# Designing a minibinder for MyD88

The target is myeloid differentiation primary response protein MyD88.

Target sequence: MLPLAALNMRVRRRLSLFLNVRTQVAADWTALAEEMDFEYLEIRQLETQADPTGRLLDAWQGRPGASVGRLLELLTKLGRDDVLLELGPSIEEDCQKYIAAALEHHHHHH

Starting binder: MRRFRRRRRSRHSRRRRRPRGRKRHGYKKRVKRILKLDKLMEELDELPPDELEEILEKLLRFLRS

All structures and binding outcomes here are computed predictions, untested by experiment.

## Leu35Phe + Leu63Val

The binder's Leu35 rests against target Gly69 and Glu73, while Leu63 touches Gln96 and Ile99. Do these swaps disrupt association with the target?

Yes, association is predicted to suffer, and no reliable binding mode emerges. A ring may fit poorly against the backbone at Gly69, or valine may be too short.

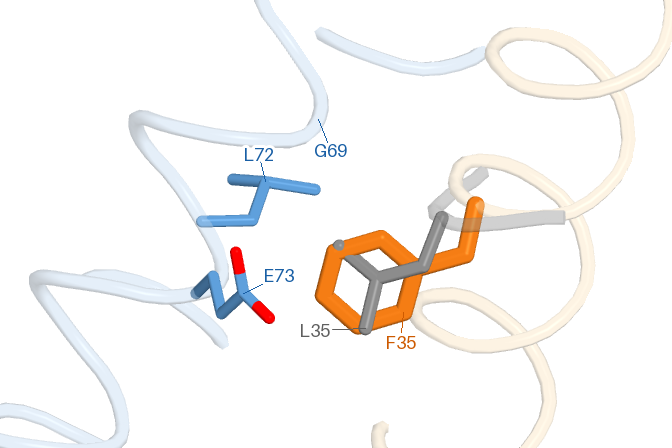
Leu35Phe near Gly69, Leu72 and Glu73, with the old side chain gray, the new one orange and target residues blue. These views use one predicted model apiece and draw its polar contacts as dashes; only those that persist from model to model count as bonds in the text.

## Arg6Met + Leu35Lys + Leu63Arg

Binder Arg6 has no lasting contact, and the same two interface leucines become charged. Does the binder bind better?

No, worse in the model, with its placement uncertain. Even with target Glu73 nearby, lysine may be a poor substitute for nonpolar packing.

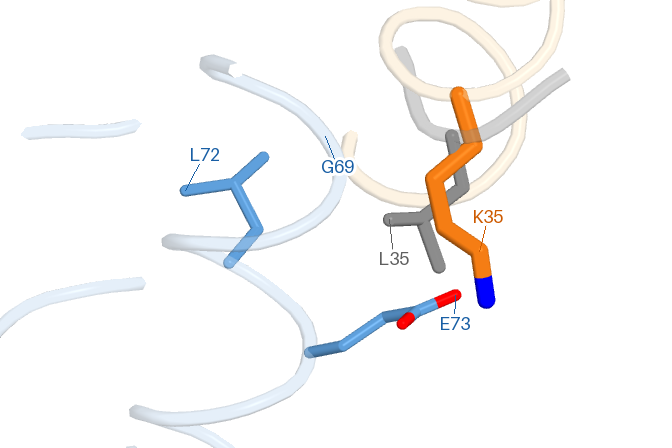
Leu35Lys beside target Gly69, Leu72 and Glu73.

## Tyr27Gln + Arg30Phe + Asp38Trp

Binder Tyr27 hydrogen-bonds to target Asp81 and touches Leu84 and Leu85. Arg30 forms a salt bridge with Glu92, and Asp38 hydrogen-bonds to Ser67 and the backbones of Leu2 and Gly69. Is binding now more or less avid?

Far less avid, the prediction suggests, with no dependable arrangement. Several polar anchors go at once, so blame cannot be assigned.

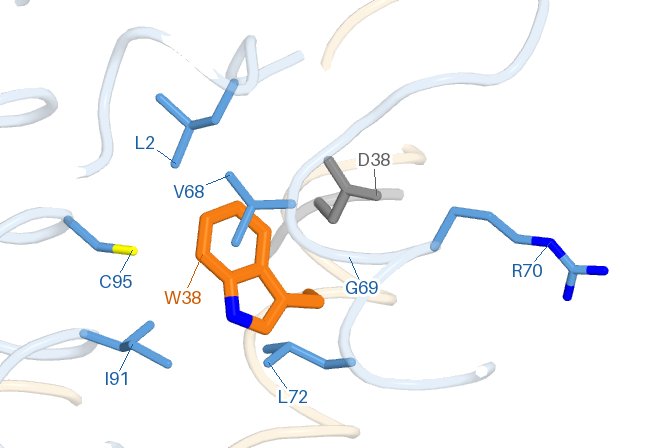
Asp38Trp among target residues including Leu2, Gly69 and Arg70.

## Glu57Met + Leu60Tyr

On the binder's second helix, Glu57 touches target Leu103 and Leu60 touches Gln96. Do these swaps disrupt association?

No, predicted association is essentially unaffected, and the starting binder remains the working design. Met57 finds no stable partner, Tyr60 meets Leu103, and Asp38 stops touching Met1. One Leu103 contact may simply replace another.

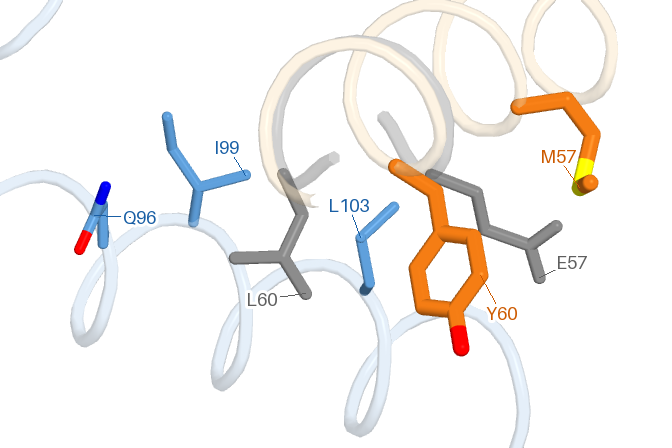
Glu57Met + Leu60Tyr near target Gln96, Ile99 and Leu103.

## Tyr27Phe + Arg33Met + Asp38Glu

The binder gives up the hydroxyl of Tyr27, beside target Asp81, and Arg33's salt bridge to Glu92. The hydrogen-bonding side chain at 38 lengthens. Is binding better?

No, it is predicted to be far worse, and the complex is poorly defined. Glutamate keeps the charge but may overshoot aspartate's partners.

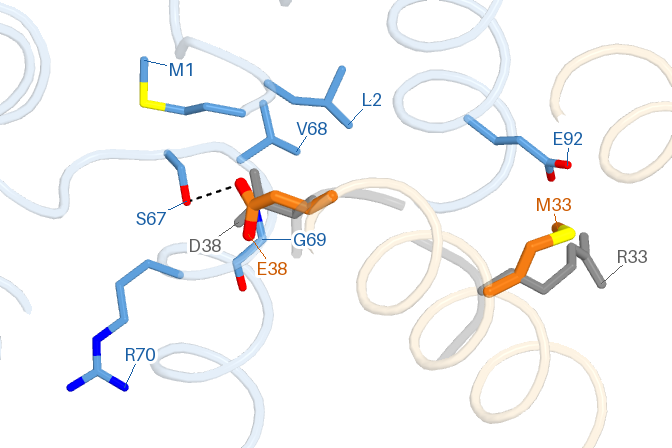
Arg33Met + Asp38Glu with target residues including Leu2, Ser67, Gly69 and Glu92.

## Ile34Glu + Asp38Arg + Pro49Ile

Binder Ile34 lies against target Leu72, Ile91 and Glu92, Asp38 accepts hydrogen bonds, and loop residue Pro49 touches His106. Does the variant bind more or less avidly?

Much less avidly, by prediction, without a trustworthy placement. Glutamate would bury a charge near another acid, and arginine cannot stand in as a hydrogen-bond acceptor.

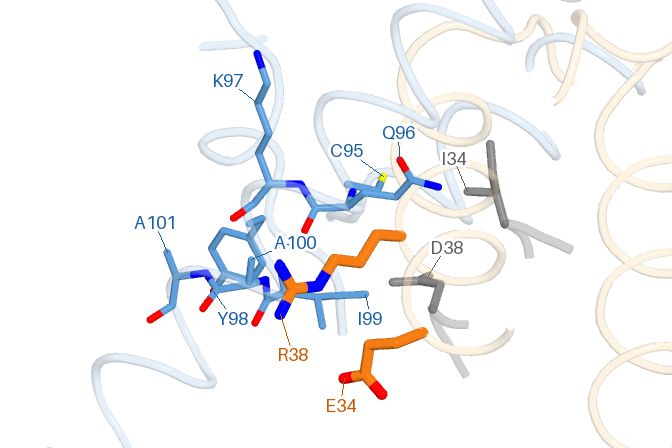
Ile34Glu + Asp38Arg laid onto the earlier design's pose, with target Cys95 through Ala101 drawn.

## Tyr27His + Asp38Asn

Binder Tyr27, on the target's Asp81, Leu84 and Leu85 patch, becomes a smaller ring. Asp38, beside Leu2, Ser67 and Gly69, keeps its size but loses its charge. Is association disrupted?

Yes, severely in the model, leaving no credible docking. The site may need a true carboxylate, although histidine could also contribute.

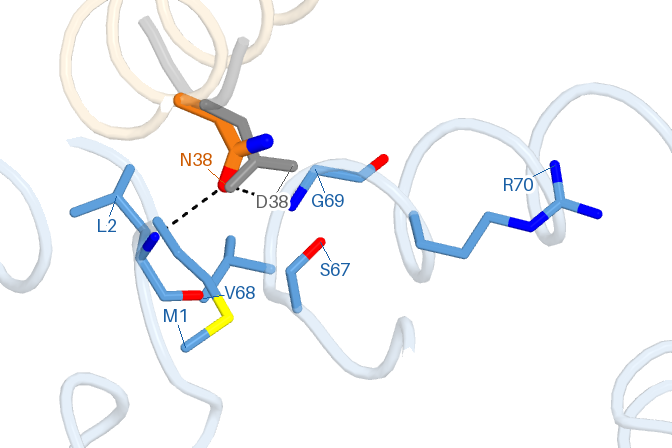
Asp38Asn beside target Met1, Leu2 and Ser67 through Arg70.

## Lys23Ile + Asp38Phe + Pro49His

Binder Lys23 only grazes target Leu85, Pro49 touches His106, and Asp38 bonds to Ser67 and nearby backbone. Does this variant bind better?

No, computed binding is far worse, and its geometry is unresolved. Phenylalanine cannot make those hydrogen bonds. Every Asp38 replacement so far accompanies a large loss, which implicates that position without isolating it.

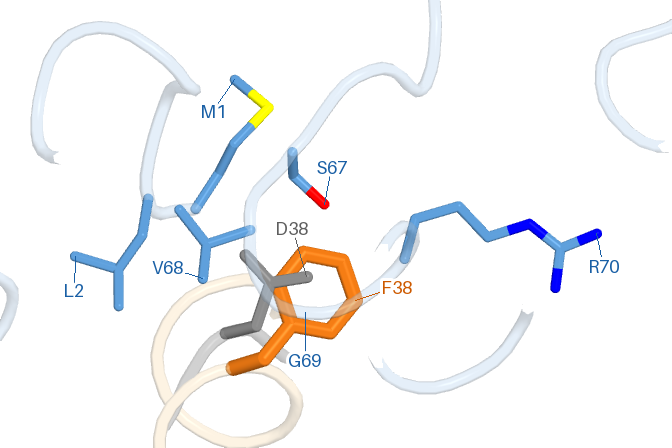
Asp38Phe facing target Met1, Leu2 and Ser67 through Arg70.

## Met41Arg + Leu60Arg

Binder Met41 nestles against target Met1 and Leu2, with a backbone hydrogen bond to Met1. Leu60 touches Gln96. Is binding more or less avid afterward?

Far less avid, it seems from the model, which settles on no convincing complex. Arginine's charge probably suits the greasy surroundings of Met41 poorly.

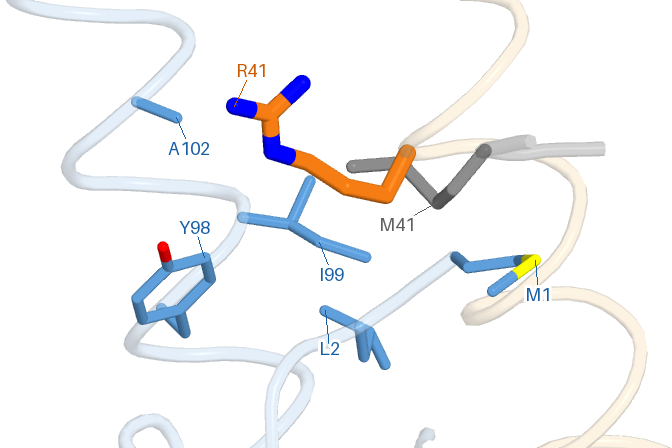
Met41Arg near target Met1, Leu2, Tyr98, Ile99 and Ala102.

## Tyr27Gln + Arg33Phe

Binder Tyr27 covers target Leu84 and Leu85 beside Asp81, and Arg33 pairs with Glu92. Do these swaps disrupt association?

Yes, predicted association weakens and the placement is doubtful. Glutamine offers the leucines little nonpolar surface, and phenylalanine cannot form a salt bridge.

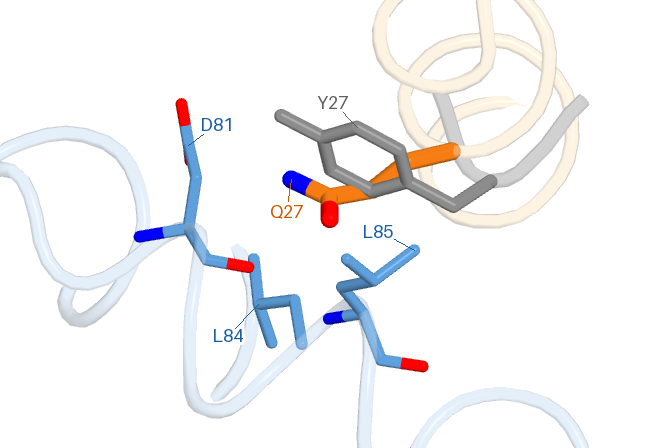
Tyr27Gln beside target Asp81, Leu84 and Leu85.

## Lys28Leu + Glu42Asp

Binder Lys28 has no persistent contact, and Glu42 leans on target Met1. Does the binder bind better?

No, worse by prediction, with no well-defined binding mode. These sparse contacts do not explain the loss.

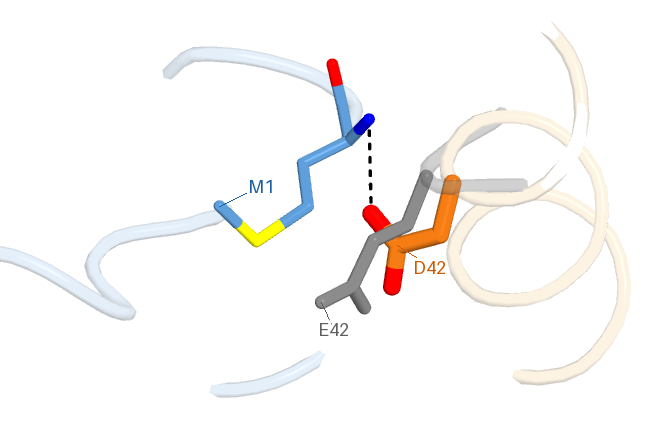
Glu42Asp next to target Met1.

## Leu35Ile + Glu42Gly

Binder Leu35 meets target Gly69 and Glu73, while Glu42 meets Met1. Does the variant bind more or less avidly?

More avidly, the model suggests, and it becomes the working design. Ile35 keeps both contacts and reaches Leu72, whereas Gly42 only brushes Met1. Isoleucine's branching may fit this surface more snugly, though either swap could be responsible.

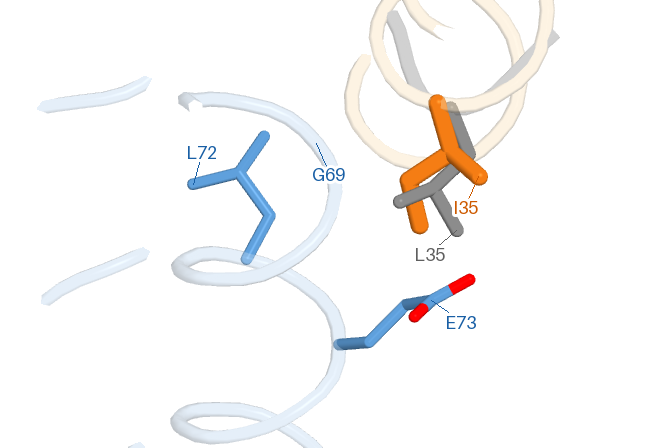
Leu35Ile against target Gly69, Leu72 and Glu73.

## Tyr27Met + Leu56Ile

Binder Tyr27 still hydrogen-bonds to target Asp81 beside Leu84 and Leu85, and Leu56 touches Leu103. Do these swaps disrupt association?

No, association is predicted to improve, and both join the working design. Met27 keeps the packing without the hydrogen bond, and Ile56 stays on Leu103. Binder Lys28 now pairs with Asp81, Leu59 reaches Leu103 and Leu63 reaches Ala100, while Ile35 and Leu52 ease away from Leu72 and His106, respectively. Flexible methionine may mold to the leucines while leaving Asp81 accessible.

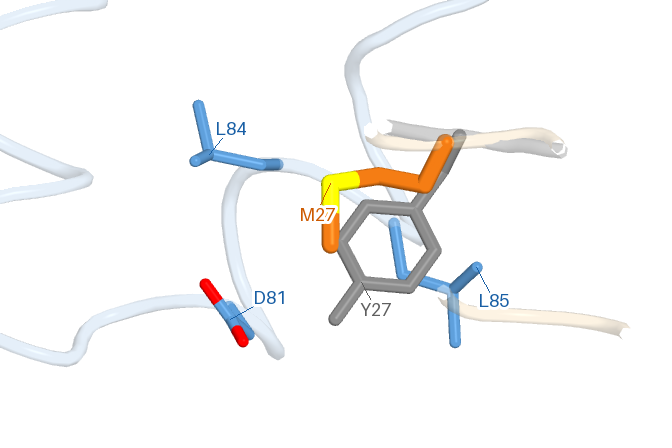
Tyr27Met against target Asp81, Leu84 and Leu85.

## Met27Arg + Ile35Gln

Binder Met27 lies on target Asp81, Leu84 and Leu85, and Ile35 on Gly69 and Glu73. Is binding better with polar replacements?

No, it is modelled as far worse. Arg27 touches the same residues, but binder Arg24 and Lys28 lose their salt bridges to Asp81, and Gln35 merely skims its site. The added positive charge may displace its neighbors while nonpolar packing loosens.

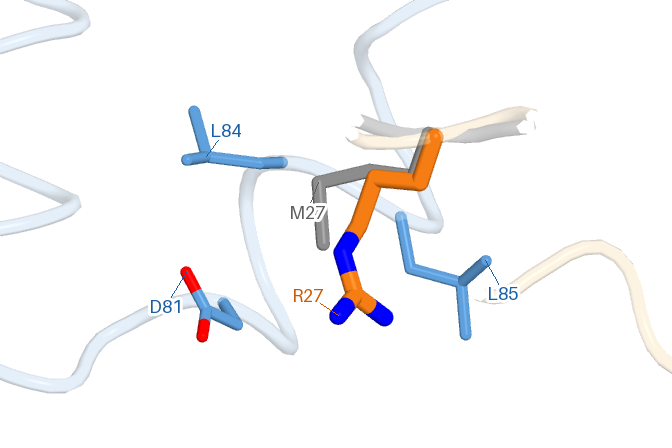
Met27Arg beside target Asp81, Leu84 and Leu85.

## Val31Leu + Leu52Tyr

Binder Val31 sits between target Leu72 and Leu84, and Leu52 lightly brushes His106. With larger side chains, is binding more or less avid?

Less avid, according to the prediction. Tyr52 engages His106, but Leu31 loses Leu84. Binder Lys28, Ile35 and Leu63 also part from Asp81, Gly69 and Ala100, respectively. The extra bulk may nudge the helices out of position.

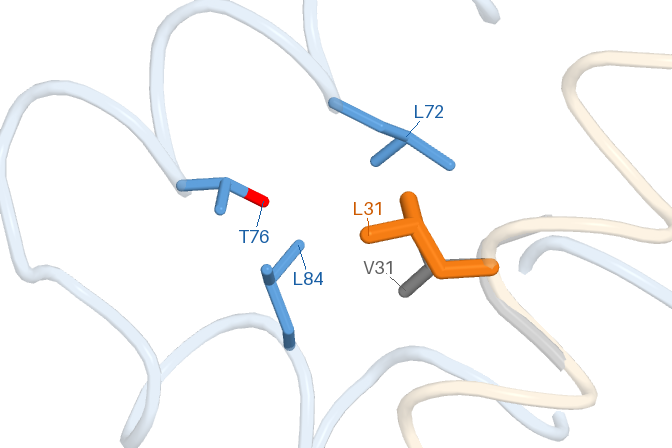
Val31Leu among target Leu72, Thr76 and Leu84.

## Arg30Glu + Leu37Phe + Leu63Ser

Binder Arg30 lies along target Gly88 and Pro89 and pairs with Glu92. Leu37 touches Ile99, and Leu63 touches Gln96, Ile99 and Ala100. Is association disrupted?

Yes, heavily in the model. Glu30 puts a negative charge beside Glu92, Phe37 makes only glancing contact, and Ser63 loses Gln96. Repulsion and thinner packing probably outweigh the new contacts made by binder Ile34 and Phe62.

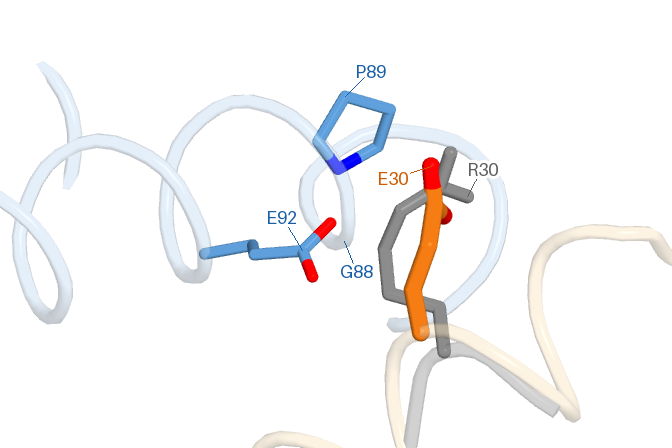
Arg30Glu near target Gly88, Pro89 and Glu92.

## Gly21Lys + Ile34Leu + Leu59Ile

Binder Gly21 makes no regular contact, Ile34 touches target Leu72 and Glu92, and Leu59 touches Ile99 and Leu103. Does the variant bind better?

Yes, better by prediction, and all three swaps are kept. Lys21 stays free, Leu34 keeps the same partners, and Ile59 loosens. Ile35 regains Leu72, but Val31 leaves it, Leu63 leaves Gln96, and Asp38 loses its hydrogen bond to Gly69. The contacts do not clearly explain the gain; lysine may stabilize the binder's helix better than glycine.

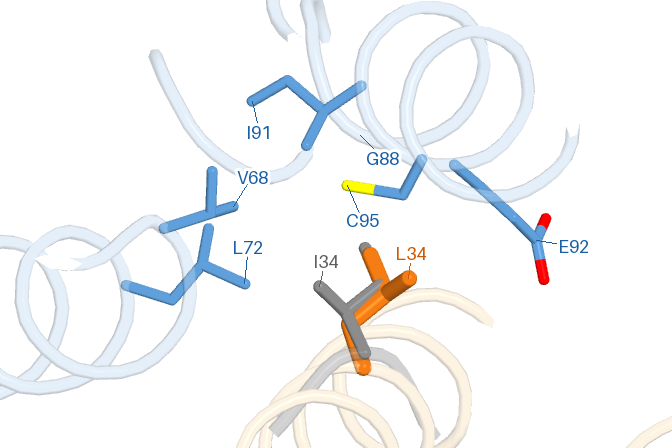
Ile34Leu among target residues including Leu72, Ile91 and Glu92.

## What MyD88 wants from a binder

The best design carries Gly21Lys + Tyr27Met + Ile34Leu + Leu35Ile + Glu42Gly + Leu56Ile + Leu59Ile. Its interface is confidently modelled, and its predicted binding is far better than the starting binder's.

Final binder: MRRFRRRRRSRHSRRRRRPRKRKRHGMKKRVKRLIKLDKLMGELDELPPDELEEIIEKILRFLRS

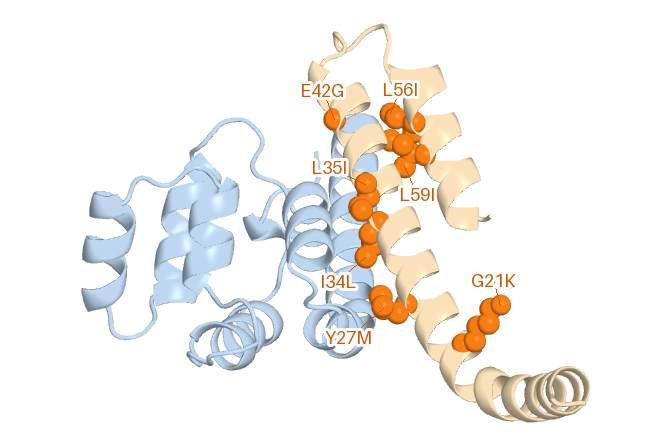
The final complex, with the target pale blue, the binder pale orange and changed side chains as orange spheres.

The predictions favor a nonpolar stripe along the binder's first helix: flexible Met27 on target Leu84 and Leu85, compact Val31 on Leu84, Leu34 and Ile35 around Leu72, Leu37 on Ile99, and Met41 against Met1 and Leu2. On the second helix, Leu52, Ile56 and Leu60 cover target Leu103 and His106, with some tolerance at positions 57 and 60.

They also favor precisely placed charges: binder Asp38 bonding to target Ser67 and the Leu2 backbone, Arg30 paired with Glu92, and Arg24 with Asp81.

Because swaps always come in groups, each preference is an inference. The predictions argue most consistently against replacing Asp38, even with glutamate or asparagine. They also discourage polar or charged residues in the stripe, extra bulk at 31, 35 or 37, and an acid facing the target's Glu92.